# Minibinder variants against a STAS domain-containing protein

Target, a STAS domain-containing protein: MFRLPNELTISQVENLQAELLKQLQQGSDLCLDMSDVTRADTACIQLLCALQKALQLGDHSITWEGSSEALINACQSLGVANYLALNGN

Starting binder: MIKFYLAIKTKNGYIPIGEPIAEYPEDKNFFNPVFREIIKLHKEGYAIIYDPKENVYYAVKEEPN

All structures and binding outcomes here came from prediction, not measurement.

## 1. N32->E and Y50->I

The variant combining N32->E and Y50->I ranked worse than the starting design, which remained the incumbent. In the binder's helix, N32 had hydrogen-bonded to target Q17, whereas E32 lay against target L21. On strand 4, I50 still touched target Q46 and C49 but lost the backbone hydrogen bond to Q46 and the packing against target Y83. Either mutation could have been responsible, and a new hydrogen bond from binder N55 to target K53 evidently did not compensate.

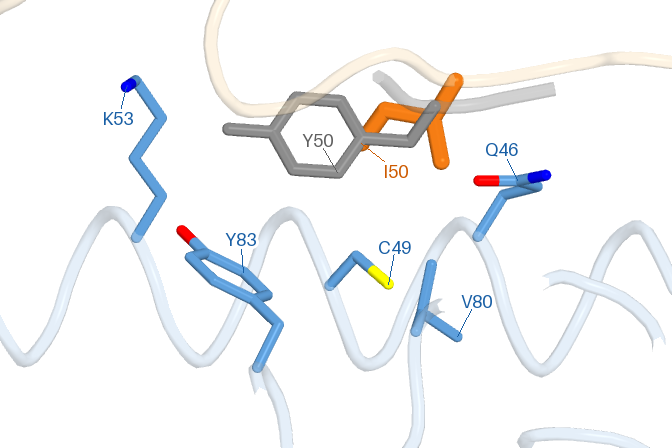
Y50->I, with the old side chain in gray, the new one in orange, and target Q46, C49, K53, V80 and Y83 in blue. The close-ups each come from a single predicted structure, whose polar contacts are dashed; a bond that most other predictions lack is treated as absent in the text.

## 2. I48->H

I48->H was predicted to be severely damaging. I48, on strand 4, had rested against target Q46 and hydrogen-bonded to it through the backbone. The variant could not be placed reliably on the target, so any explanation was an inference: perhaps there was too little room for a rigid imidazole ring.

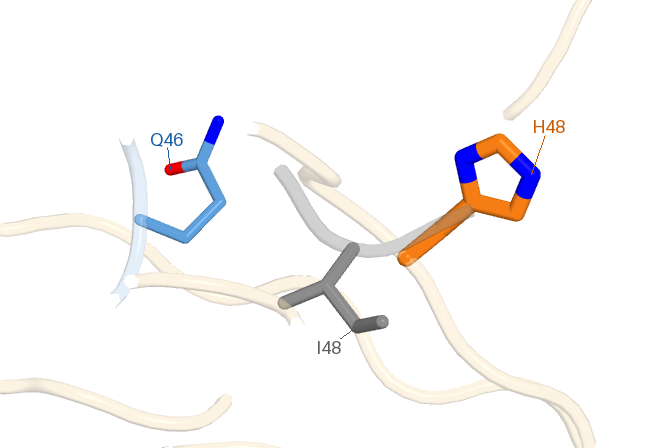
I48->H laid onto the incumbent's pose, beside target Q46.

## 3. I49->F

I49->F left the ranking essentially unchanged and was not kept. On strand 4, isoleucine had only grazed target Q46 and L78, while phenylalanine packed against L78. Extra hydrophobic contact there apparently counted for little.

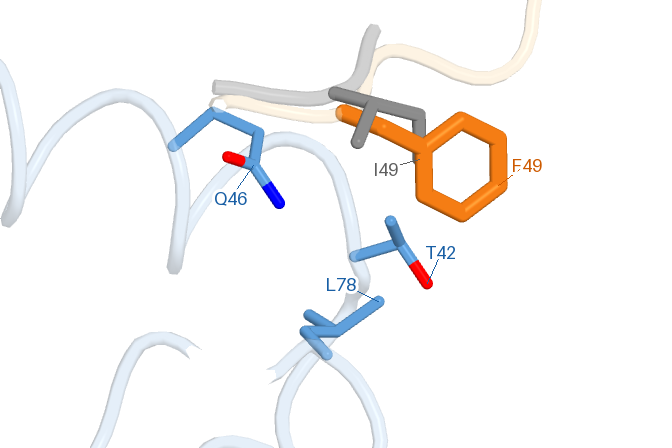
I49->F with target T42, Q46 and L78.

## 4. F30->W and Y57->V

With F30->W and Y57->V, the modelled interface deteriorated. In the helix, W30 retained the contacts with target K53, A54 and L57 and added A50, while binder F31 reached target A54. On strand 5, however, valine could not replace tyrosine's hydrogen bond to the target A50 backbone. Binder I38 and I48 also lost their hold on target Q46, suggesting a shift in seating that could not be assigned to either mutation alone.

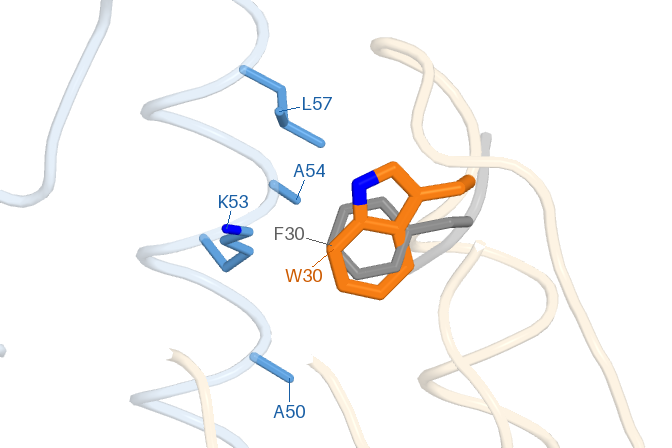
F30->W with target A50, K53, A54 and L57.

## 5. Y57->S

Y57->S was predicted to be tolerated, without displacing the incumbent. Serine made no persistent target contact, so the hydrogen bond to the target A50 backbone seemed dispensable. Its loss alone was therefore unlikely to explain variant 4.

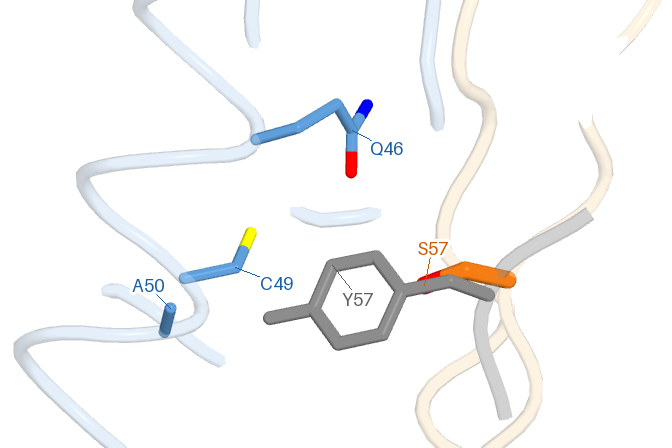
Y57->S near target Q46, C49 and A50.

## 6. I49->S

I49->S ranked about level with the incumbent and was set aside. Serine brushed target Q46 and no longer reached L78. With a small polar residue and a large aromatic one faring alike, binder position 49 looked peripheral.

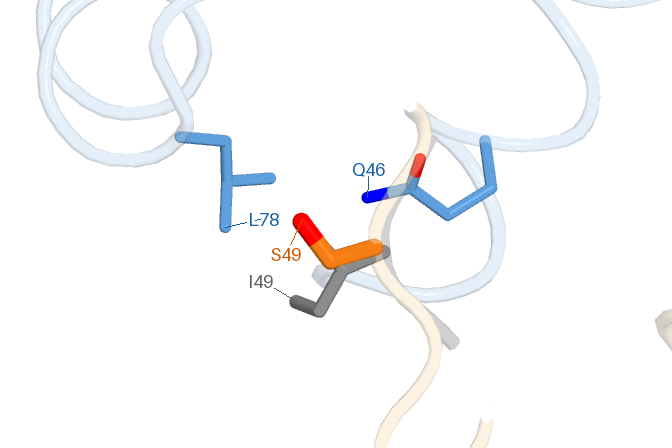
I49->S near target Q46 and L78.

## 7. R36->I

R36->I made no appreciable difference to the ranking, and arginine stayed. Both side chains merely skimmed target Q17 from the binder's helix, so removing the charge probably disturbed nothing important.

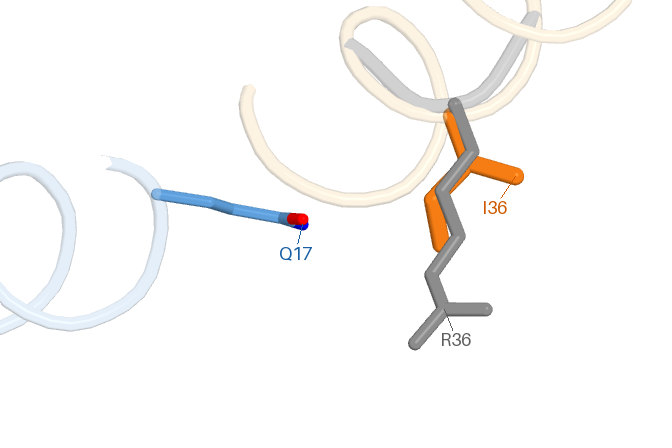
R36->I beside target Q17.

## 8. F35->L and I38->Y

The variant carrying F35->L and I38->Y was expected to be a much weaker binder. From the helix, F35 had covered target V13, E14, Q17 and L47, and I38 had met target Q46 and L47. No trustworthy bound arrangement emerged. A bulky tyrosine may have crowded the space that isoleucine filled, but the mutations were not examined separately.

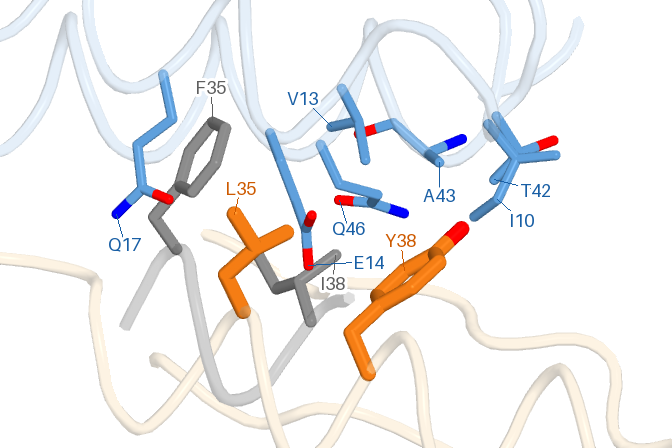
F35->L and I38->Y with target I10, V13, E14, Q17, T42, A43 and Q46.

## 9. F30->Y

F30->Y was predicted to stabilize the complex, and this variant became the incumbent. Tyrosine preserved the packing against target K53, A54 and L57 and extended it to A50, while binder F31 gained target A54. The added hydroxyl had no evident hydrogen-bond partner on the target, so a better-seated ring was a plausible reason. Variant 4 had gained the same contacts, but alongside losses at target Q46 that did not occur here.

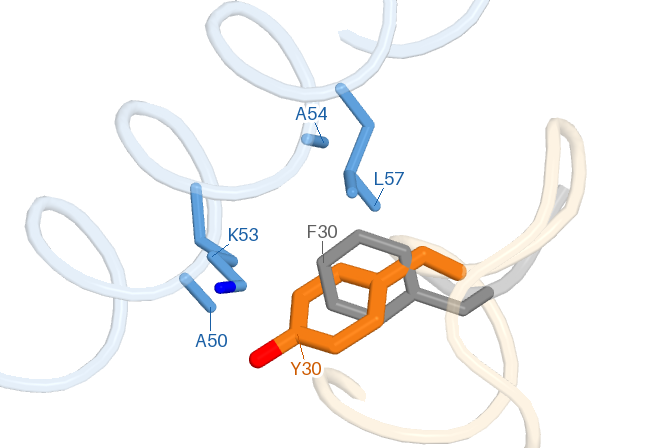
F30->Y with target A50, K53, A54 and L57.

## 10. E26->D

E26->D ranked worse than the new incumbent. This loop residue still touched target L57 but lost its salt bridge to target K53, and binder F31 slipped off target A54. Aspartate, one methylene shorter, probably could not carry the same charge far enough to meet the lysine.

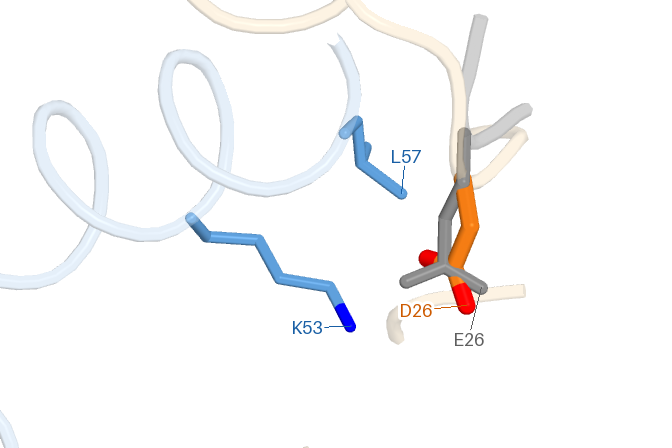
E26->D with target K53 and L57.

## 11. N32->L and F35->T

With N32->L and F35->T, the modelled interface improved, and both were carried forward. L32 gave up the hydrogen bond to target Q17 and only brushed Q17 and L21. T35 took over hydrogen bonding to Q17 and stayed against target L47, though it no longer covered V13 and E14.

Nearby, binder F31 and I39 closed onto target Q17, and I39 exchanged target I10 for V13. Binder Y57 lost its hydrogen bond to target A50. A smaller residue at 35 may have let the helix settle around Q17, although the gain belonged to the pair.

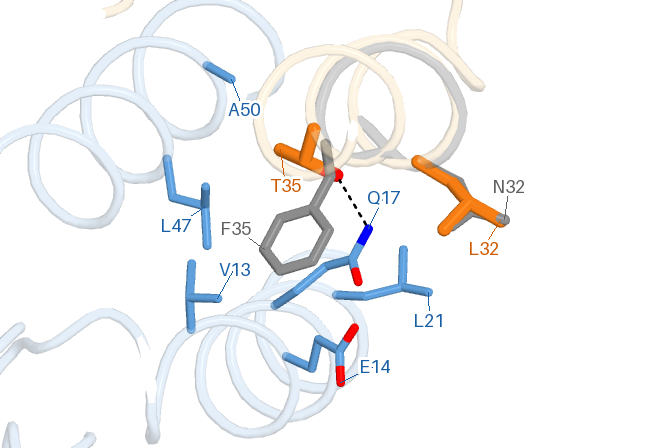
F35->T and N32->L with target V13, E14, Q17, L21, L47 and A50.

## 12. I39->M and I48->N

Together, I39->M and I48->N were predicted to destabilize the complex greatly. I39 had packed against target V13, E14 and Q17, and I48 against target Q46, but the variant's placement was too uncertain to interpret. Variant 2 cast suspicion on position 48, without clearing the longer, more flexible methionine.

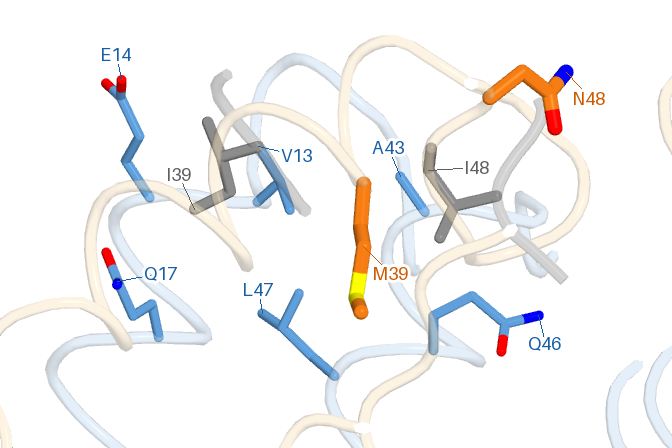
I39->M and I48->N laid onto the incumbent's pose, with target V13, E14, Q17, A43, Q46 and L47.

## 13. I48->A

I48->A was predicted to be advantageous and joined the incumbent. Alanine only grazed target T42 and Q46, giving up isoleucine's packing and backbone hydrogen bond to Q46. Elsewhere, binder N55 gained a hydrogen bond to target K53, and binder H42 left target I10. These contacts did not readily explain the gain; possibly a lone methyl group let the strand sit more comfortably in a tight space.

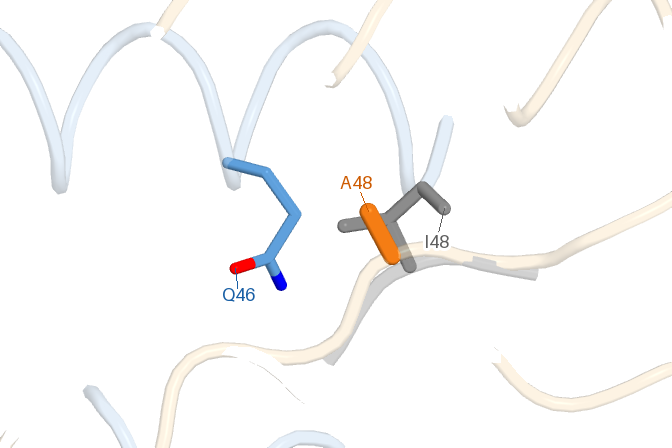
I48->A beside target Q46.

## 14. R36->L

R36->L was predicted to be neutral and was not retained. Like arginine, and like isoleucine earlier, leucine made only glancing contact with target Q17, again suggesting a position at the margin of the interface.

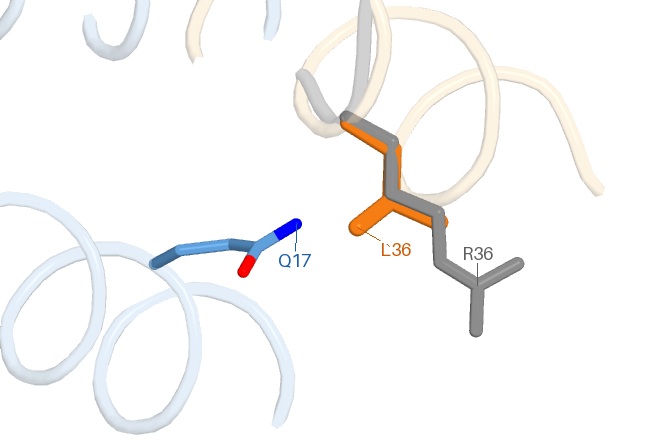
R36->L beside target Q17.

## 15. Y30->F and N55->D

Combining Y30->F with N55->D gave what was expected to be a weaker binder. F30 touched the same target residues as Y30, and on strand 5, D55 turned the hydrogen bond to target K53 into a salt bridge. Nothing in those contacts accounted for the decline. It agreed with the preference for tyrosine in variant 9, but aspartate could also have contributed.

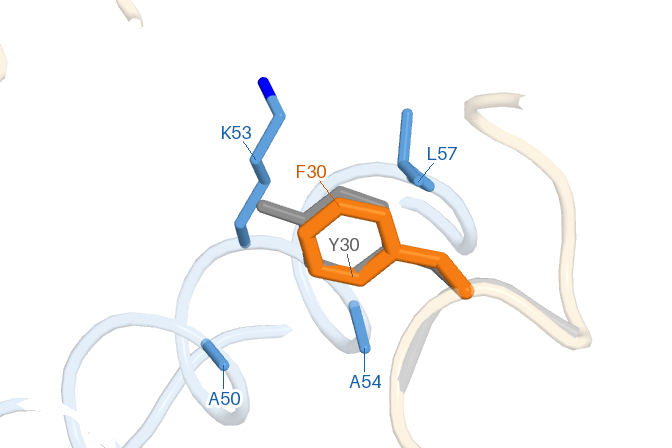
Y30->F with target A50, K53, A54 and L57.

## 16. A48->L and Y57->F

The variant with A48->L and Y57->F ranked far worse. In the incumbent, A48 had lightly touched target T42 and Q46, and Y57 had skimmed target Q46, C49 and A50. The variant yielded no dependable model of the complex. Crowding at 48 seemed the likelier cause, since position 57 had tolerated serine, albeit in an earlier background.

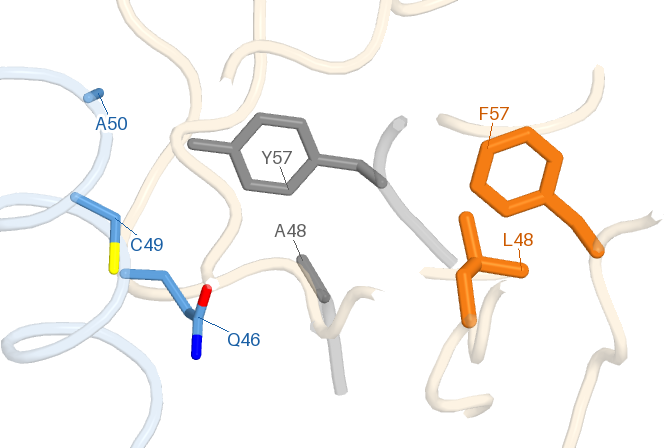
Y57->F and A48->L laid onto the incumbent's pose, with target Q46, C49 and A50.

## The best design

Variant 13 was the best overall. It carried F30->Y, N32->L, F35->T and I48->A, had a confidently predicted interface, and ranked far better than the start.

Final binder: MIKFYLAIKTKNGYIPIGEPIAEYPEDKNYFLPVTREIIKLHKEGYAAIYDPKENVYYAVKEEPN

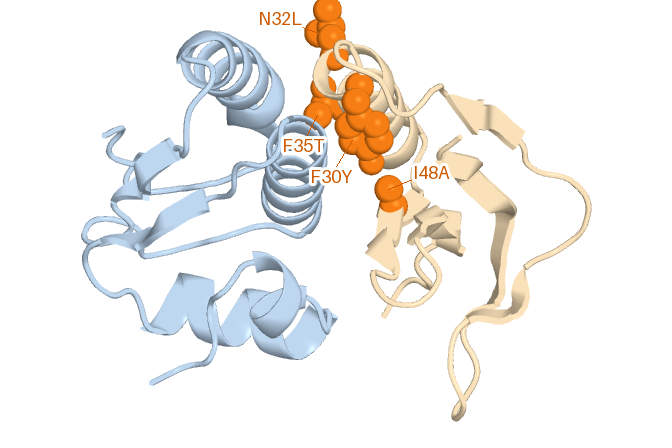
The final complex, with the target in pale blue, the binder in pale orange, and side chains that differ from the start as orange spheres.

## What this target wants from a binder

The predictions favored a helix with aromatic residues at one end: tyrosine at 30 against target A50, K53, A54 and L57, and F31 on a leucine-rich patch including target L20, L21, L24 and L51. Further along, they favored a small hydrogen-bonding threonine at 35 facing target Q17, in combination with L32. The aliphatic I38 and I39 covered target L47 and its surroundings, and binder H42 met target T42 and A43.

On the strand side, alanine was preferred at 48. Binder Y50 hydrogen-bonded through its backbone to target Q46 and, with P52, packed against target Y83. Polar links ran from binder E26 and N55 to target K53, and from binder K43 to target E14. Binder F31, H42, K43 and P52 were never mutated, so their roles rested on modelled contacts alone.

The predictions disfavored histidine at 48 and a shortened acid at 26. Asparagine or leucine at 48, and replacements of I38, I39 or Y50, also fared poorly, though only tested in pairs. Binder positions 36, 49 and 57 accepted the single mutations tried but offered no predicted gain.